# Mutating a helical minibinder against Cytolysin Src-1-like

The binder covers a helix near the N-terminus of Cytolysin Src-1-like, from Percomorphaceae, along with neighboring loops. The helix offers mostly greasy side chains, while the loops mix aromatic rings, polar groups and exposed backbone. Every structure and binding outcome here is computed rather than measured.

Target sequence: MPAEFLPREPSATSTITGIMGNLLPTHRQCAVQINNNCTSYVLRNPRVYTDSGHCNEALTPTIGPSSDGHGLFMKTPYTARGAVGVFTYDLYNETTKRDDNKVAVMFSNPYDLNIYSNCFAVGIIDGNQPCDQSLYETMCYHTLEWFVRAQAGSYLTYSKGDVTISATMTDAYQVDLTVTVSSTVC

Starting binder, 68 residues in three helices: QIYISEEEVQLIIQLAEYAAETGDAKLLKDLYNYYMKKAKSDDDKLLVKDIFAEVIEEFLEKEKKKSQ

The two are predicted to dock like this:
């Protein structure tokens, strides 16, 4: 059968592919895995600020000791903006029954990787610090002693007190962000 | 700076979806070139590109499923 008679796919596909040569892939995501390797801390009460994109799959509400959590952030369609933001988890100490500190994680998966780079940051903040635009801007654009930042492909580690945060981010349009929280129990 | 209004974004999406759904690849290409030429800033151009990329990717995915 002639392609023009039943399927128009080859002709339409060829013309469409010509247009695609000037376009970027549209799928942007940051898939989060959080490993709680602590014995005495619970990660709880996740809070999120997105500067662009949205939280497509909510962060696991409570990540107990020796347990894992996840979340998914995605580009919002038709915005030409990537998946960019910050999230926090309260560090609940089961021994002291206190949550004086939070883990903070910044992620930036921009729309145009020809212009910008994927980056991420991890740190520990006071339990009274909100997860908001100011936190995101600080972790994205400033250098302070309570967090570390790098381009994707790097290994980050940050320690405060008995807690260590380590993290990696793959360097792609669809990134995997793995965050591990550990503690020294002695 | 984005100068394209949210209303115009919805119009562009509807027109591009119409062209893709009817299989009118020439119309789709002509719409793309028109809005790229009309764009007033680099940010507008990037937005036009994303709108058309999203519509086109959806169209191609539908065509791929038909052939499976």
């Amino acid at each position: 059968m002639p392609a023009e008679f039943l399927p128009r796919e080859p002709s339409a596909t060829s013309t469409i592919t010509g247009i695609m040569g000037n376009l970027l892939p549209t799928h942007r995501q940051c898939a989060v895995q959080i490993n709680n390797n602590c014995t005495s801390y619970v990660l709880r009460n996740p809070r999120v600020y997105t500067d662009s994109g949205h939280c497509n799959e909510a962060l696991t509400p409570t990540i107990g000791p020796s347990s894992d959590g996840h979340g998914l952030f995605m580009k919002t369609p038709y915005t030409a903006r990537g998946a960019v933001g910050v999230f926090t988890y309260d560090l609940y100490n089961e021994t002291t029954k206190r949550d004086d500190n939070k883990v903070a994680v910044m992620f930036s998966n921009p729309y145009d990787l020809n212009i910008y780079s994927n980056c991420f940051a991890v740190g520990i903040i006071d339990g009274n610090q909100p997860c908001d635009q100011s936190l995101y801007e600080t972790m994205c654009y400033h250098t302070l002693e309570w967090f570390v930042r790098a381009q994707a492909g790097s290994y980050l580690t940050y320690s405060k007190g008995d807690v260590t945060i380590s993290a990696t981010m793959t360097d792609a349009y669809q990134v995997d962000l793995t965050v591990t929280v550990s503690s020294t129990v002695c | 700076q984005i100068y394209i209004s949210e209303e115009e974004v919805q119009l562009i999406i509807q027109l591009a979806e119409y062209a893709a759904e009817t299989g009118d690849a020439k119309l789709l290409k002509d719409l793309y070139n028109y809005y790229m030429k009309k764009a007033k800033s680099d940010d507008d151009k990037l937005l036009v590109k994303d709108i058309f990329a999203e519509v086109i990717e959806e169209f191609l995915e539908k065509e791929k499923k038909k052939s499976q």

Each trial mutates the incumbent, the best design so far, and is compared with it.

## Trial 1: E17K, G23K

If E17K and G23K are introduced, binding is predicted to improve. K17, in binder helix 1, only grazes the target's Y78, as the glutamate does. The binder's loop residue K23 brushes target A12, where glycine has no steady contact. Such faint contacts do not explain the gain. Both mutations carry forward.

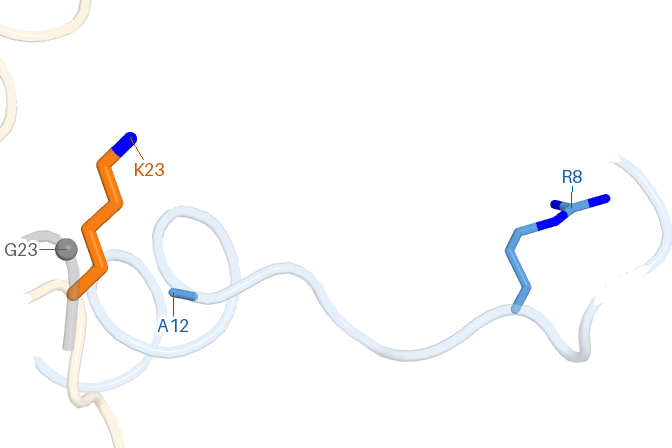
G23K near target R8 and A12, with the old side chain gray, the new one orange and target residues blue. Here and below, any dashes link polar atoms that lie close in one sampled model; a bond that most other predictions lack is treated as absent in the text.

## Trial 2: L47V, E54L, F59V

L47V, E54L and F59V make predicted binding far weaker. No reliable complex emerges, leaving only the incumbent's helix 3 contacts to interpret. L47 rests on target T79 and A80, and F59 on target I16. E54 forms a salt bridge with target K75 and a hydrogen bond to the Y78 backbone. Leucine can make neither bond, which may contribute.

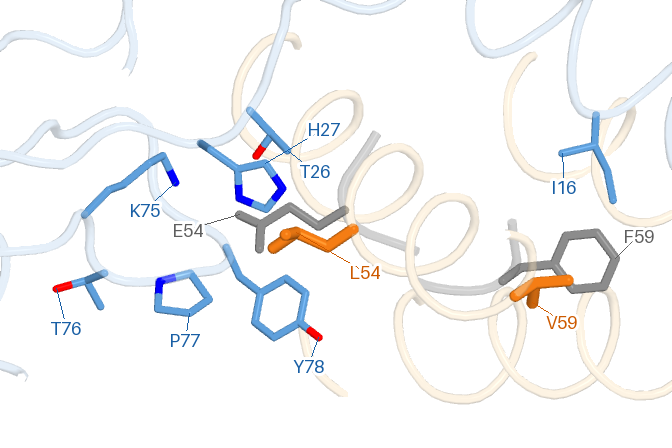
E54L and F59V with target I16, T26, K75 and Y78.

## Trial 3: L47W, I56R, E57R

For L47W, I56R and E57R, predicted affinity is sharply down. Again the binder finds no dependable placement. The incumbent's I56 nestles against target I16, I19 and M20, and its E57 hydrogen-bonds to target T26. Arginine plausibly suits that greasy helix poorly, though the bulky tryptophan could also matter.

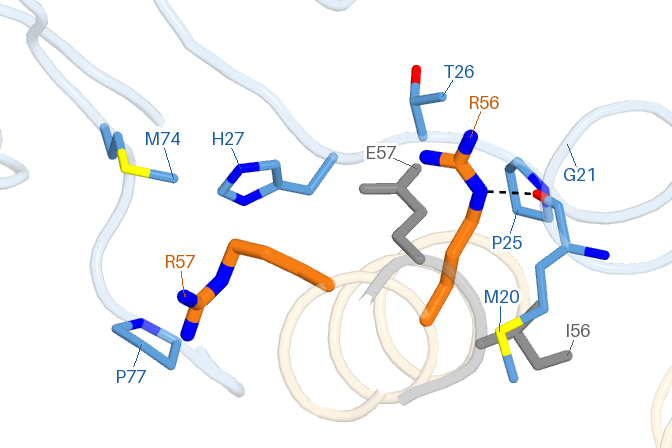
I56R and E57R with target M20, T26 and H27.

## Trial 4: I13V, D43L, E61A

The I13V, D43L, E61A variant's modelled grip is tighter than before. V13 keeps the contact with target Y78, and position 61 stays off the target. L43, in helix 3, lies against target Y111 and D112, where aspartate has no steady contact. Replacing an acid near another acid with a nonpolar group may help, but no variant isolates it.

The binder's D50 also rearranges. It gives up its salt bridge to target K75 and its bonds to the T79 and A80 backbone, and now hydrogen-bonds to target T26, Y111 and the H27 backbone. This variant becomes the incumbent.

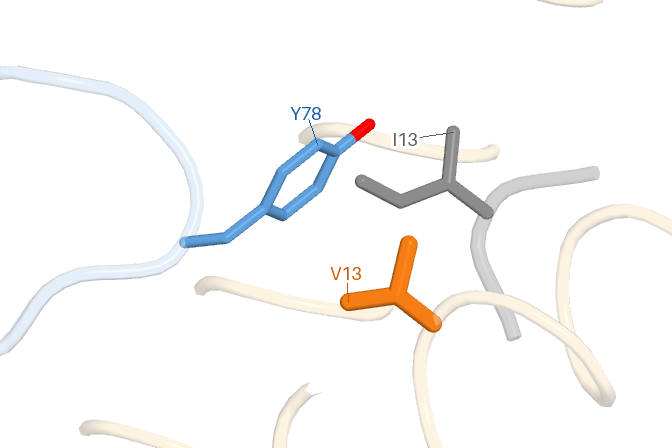
I13V beside target Y78.

## Trial 5: K29S, I56M, E57T

Evaluated together, K29S, I56M and E57T hurt predicted binding. In helix 2, the short S29 hardly reaches target I19, which lysine leans on. M56 keeps target M20 but loses I16 and I19, and T57 drops the incumbent's hydrogen bond to target H27. Thinner coverage of the target helix is a likely cost.

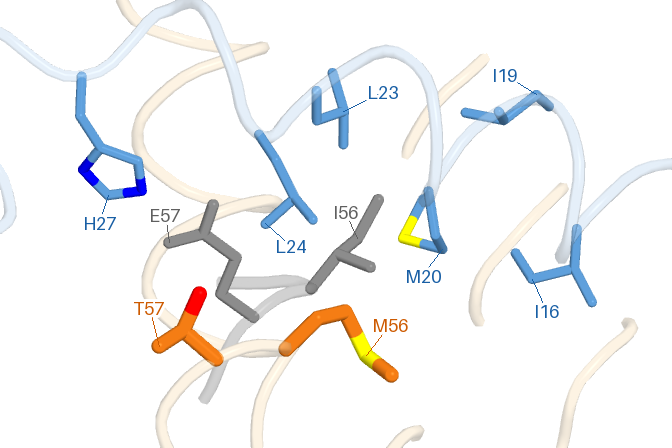
I56M and E57T with target I16, I19, M20 and H27.

## Trial 6: A20L, I56V, E57Y

The binding outlook for A20L, I56V and E57Y is strongly negative. The binder's L20 gains contact with target I16, but the smaller V56 loses target I19, and Y57 loses both target M20 and H27. The binder's L43 also leaves target Y111. These losses appear to outweigh the added packing.

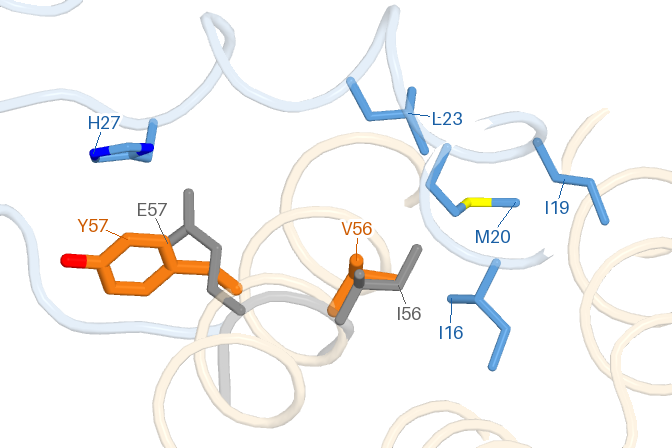
I56V and E57Y with target I16, I19, M20 and H27.

## Trial 7: K23V, D50H, E63S

With K23V, D50H and E63S introduced, binding is expected to weaken greatly. No trustworthy arrangement results. The incumbent's K23 and E63 only skim the target, whereas D50 is hydrogen-bonded among target T26, H27 and Y111. A bulkier histidine without the negative charge is the likeliest, though unproven, cause.

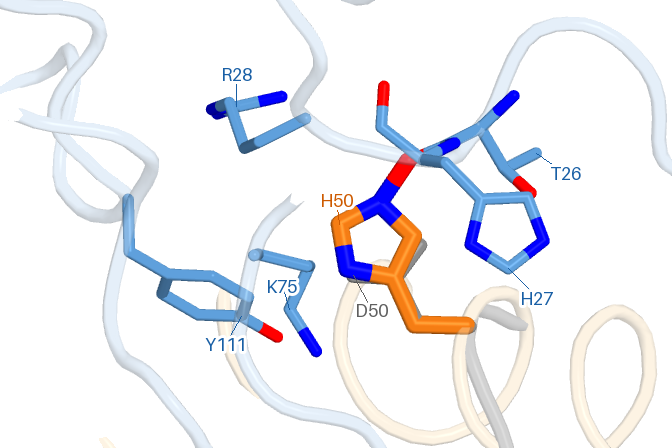
D50H among target T26, H27, R28, K75 and Y111.

## Trial 8: A25G, E54I

A25G and E54I make computed binding much weaker. The complex cannot be placed reliably. Glycine removes the methyl group that meets target T15 and may loosen binder helix 2. Isoleucine, like leucine earlier, cannot pair with target K75 or reproduce E54's bond to the Y78 backbone.

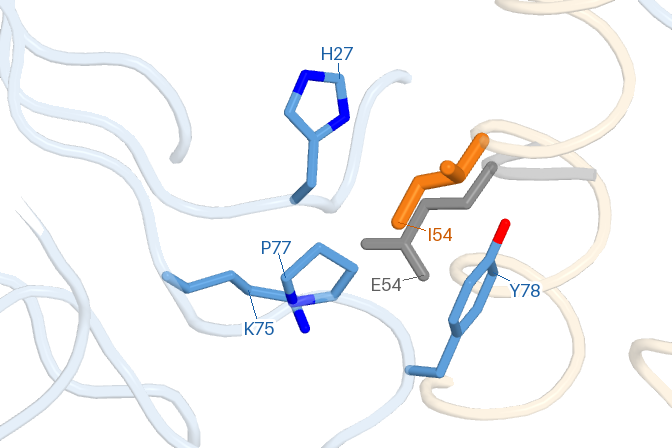
E54I with target H27, K75, P77 and Y78.

## Trial 9: L47W, I56W, E57Q

For L47W, I56W and E57Q, predicted affinity falls steeply. W47 spreads across target Y78, T79, A80 and Y111, but the backbone hydrogen bonds from binder positions 46 and 47 to Y111 disappear. W56 trades target I19 for T17, and Q57 has no steady contact. The large rings may keep helix 3 from seating closely.

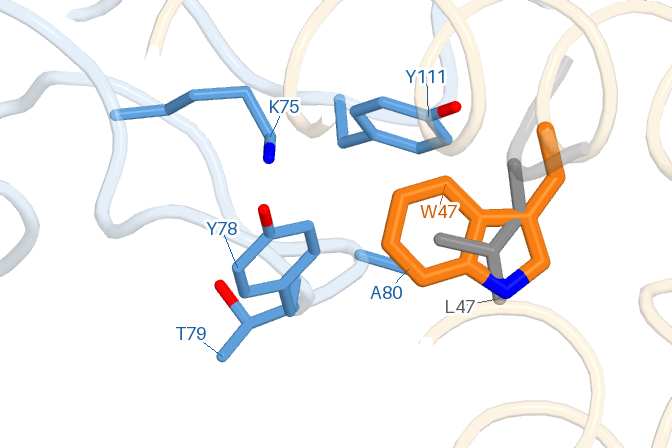
L47W with target Y78, T79, A80 and Y111.

## Trial 10: K23I, L28Y, D50I

The K23I, L28Y, D50I variant's predicted grip is far looser. The binder's I23 settles against target A12, while its Y28 leaves target I16 and I19 for M20. I50 touches target T26, T79, A80 and Y111 but makes none of aspartate's hydrogen bonds. Nonpolar contact seems a poor substitute there.

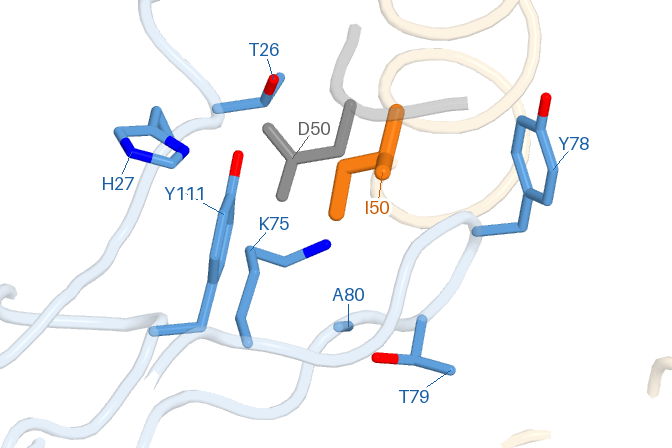
D50I among target T26, H27, T79, A80 and Y111.

## Trial 11: L46K, L47Q

Evaluated as a pair, L46K and L47Q badly hurt modelled binding. K46 still touches target Y111 and Y173, but loses T26 and brings a positive charge close to target R28. Q47 leaves target T79, and both positions lose their backbone bonds to Y111. Charge repulsion and lost hydrophobic packing probably both count.

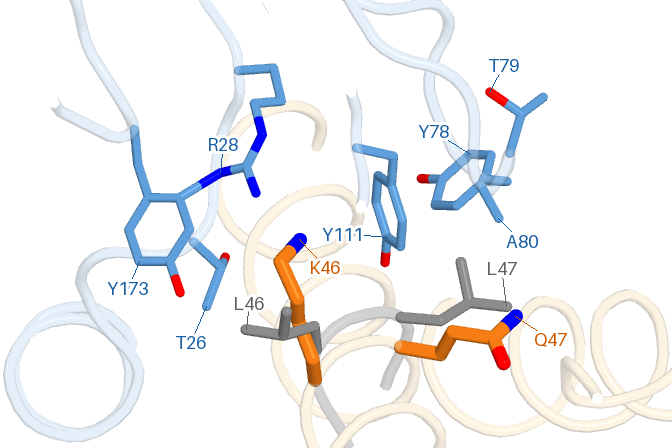
L46K and L47Q with target R28, T79, Y111 and Y173.

## Trial 12: A25Y, E57T

The binding outlook for A25Y and E57T is likely negative. The binder's Y25 extends from target T15 onto I16 and I19, just as its L28 loses those isoleucines, so the ring may displace existing packing. T57 gives up target M20 and H27.

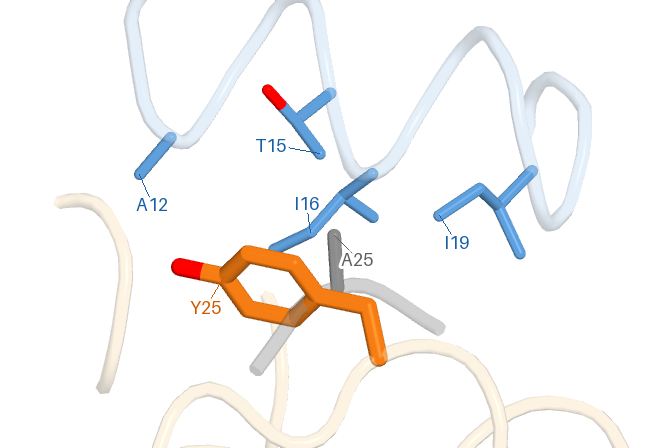
A25Y with target A12, T15, I16 and I19.

## Trial 13: D50H, E57H

If D50H and E57H are introduced, binding is predicted to weaken severely. No credible complex forms. Both acids hydrogen-bond to target H27 in the incumbent, D50 through the target's backbone. With target R28 and K75 nearby, losing their negative charges is plausibly costly.

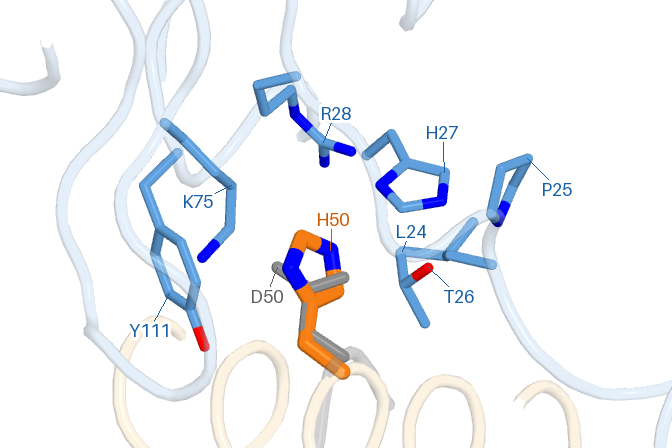
D50H with target T26, H27, R28, K75 and Y111.

## Trial 14: A53E, E57Q

A53E and E57Q leave predicted binding about the same. E53 exchanges alanine's contact with target M20 for packing on P25 and hydrogen bonds to T26 and H27. Q57 keeps the H27 bond here but loses M20. Gains and losses seem to cancel, and the incumbent stays.

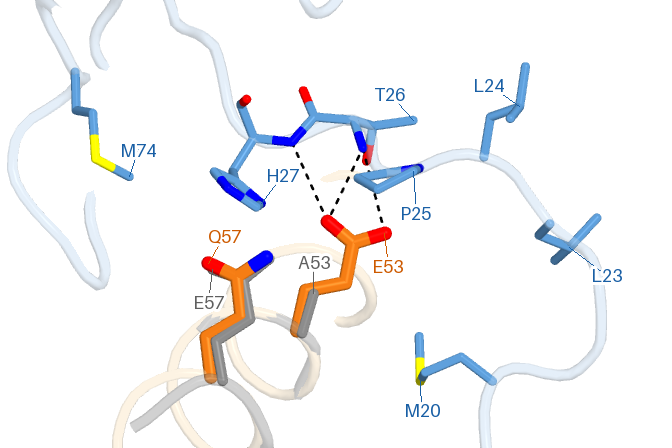
A53E and E57Q with target M20, P25, T26 and H27.

## Trial 15: V13I, K49R, F52L

For V13I, K49R and F52L, predicted affinity is essentially flat. The binder's I13 meets target Y78 as valine does, and position 52 remains peripheral. R49 adds a hydrogen bond to the target's L24 backbone, perhaps offset as binder K17 leaves target Y78. None carries forward.

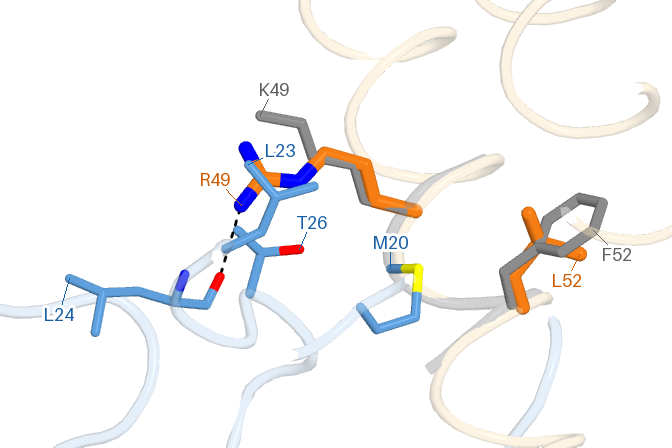
K49R and F52L with target M20, L23, L24 and T26.

## Trial 16: I2L, Q14N, L28I

The I2L, Q14N, L28I variant's computed grip is tighter. The binder's L2 still meets target A80, N14 stays off the target, and I28 retains target I16 and I19. Elsewhere, binder K49 gains a hydrogen bond to the target's L23 backbone, while I56 loses target I19. A subtle reseating is possible, but the contacts single out no mutation. This variant becomes the incumbent.

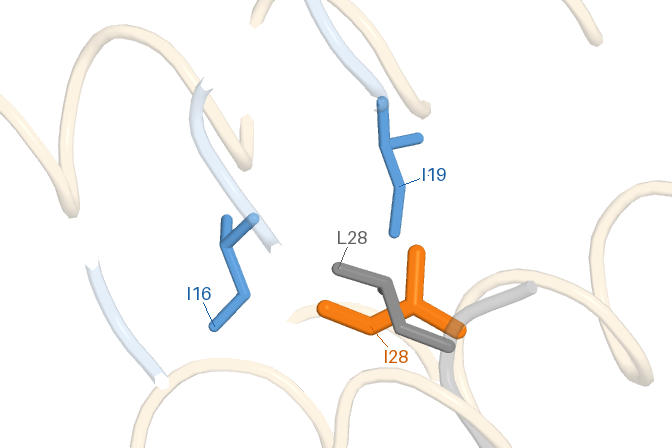
L28I against target I16 and I19.

## Trial 17: L43R, L46Y, F59M

Evaluated together, L43R, L46Y and F59M greatly hurt predicted binding. R43 keeps target Y111 and D112, and M59 keeps target I16. Y46 gains a hydrogen bond to target Y173 and retains its backbone bond to Y111, but stops packing against that residue. Binder L2 and K49 lose target A80 and L23, respectively. These changes only partly explain so large a drop.

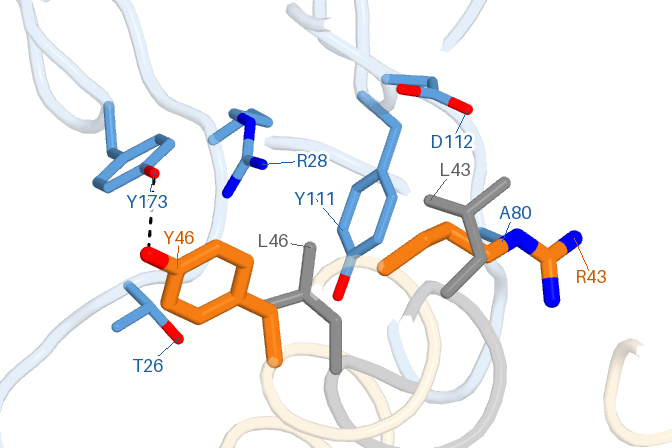
L46Y and L43R with target R28, Y111, D112 and Y173.

## Trial 18: I56L, L60P

The binding outlook for I56L and L60P is likely negative. L56 keeps target I16 but loses M20, and P60 loses leucine's light touch on the target helix. The binder shifts, and K49's bond to the target's L23 backbone breaks. Proline lacks a backbone NH and may distort helix 3.

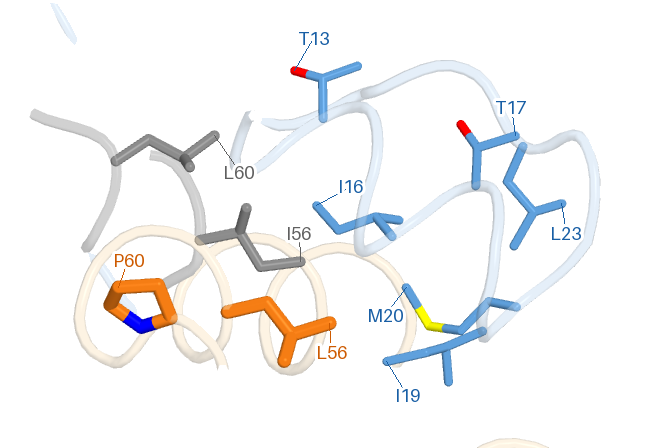
I56L and L60P along target T13, I16, T17 and M20.

## The final design

The best design comes from trial 16 and carries I2L, I13V, Q14N, E17K, G23K, L28I, D43L and E61A. It is predicted to bind far better than the start, with a confidently modelled interface.

Final sequence: QLYISEEEVQLIVNLAKYAAETKDAKLIKDLYNYYMKKAKSDLDKLLVKDIFAEVIEEFLAKEKKKSQ

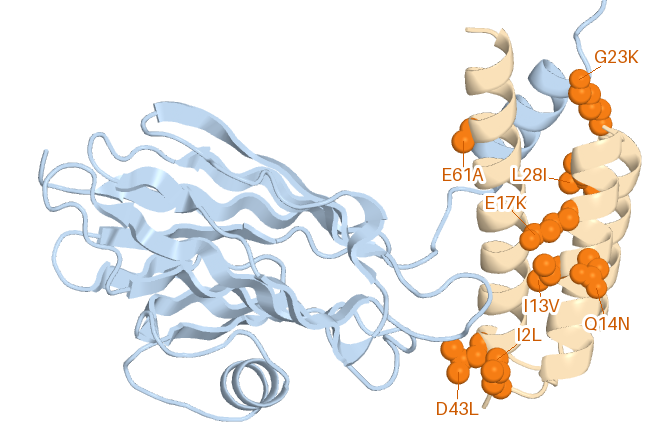
The whole final complex, with the target pale blue, the binder pale orange and side chains that differ from the start as orange spheres.

## What this target wants

The predictions favor a binder whose third helix places acids between nonpolar patches. D50 hydrogen-bonds to target T26, H27 and Y111, while E54 engages target K75 and the Y78 backbone. Every variant replacing either fares far worse, though always alongside other mutations. Position 57 appears to need a side chain that bonds to target H27: glutamate, or glutamine when accompanied by E53. At 49, lysine or arginine can reach the target's backbone around L24.

On one side, the predictions favor leucines at binder positions 43, 46 and 47, around target Y111. On the other, they favor A25, I28, I56 and F59 against the target helix, which presents T15, I16, I19 and M20. Valine or isoleucine at binder position 13 serves target Y78.

They disfavor variants with a positive charge at 46 near target R28, large rings at 25, 28, 47 or 56, or glycine or proline within the contacting helices. Extra contacts offer little predicted benefit when they displace existing packing or hydrogen bonds.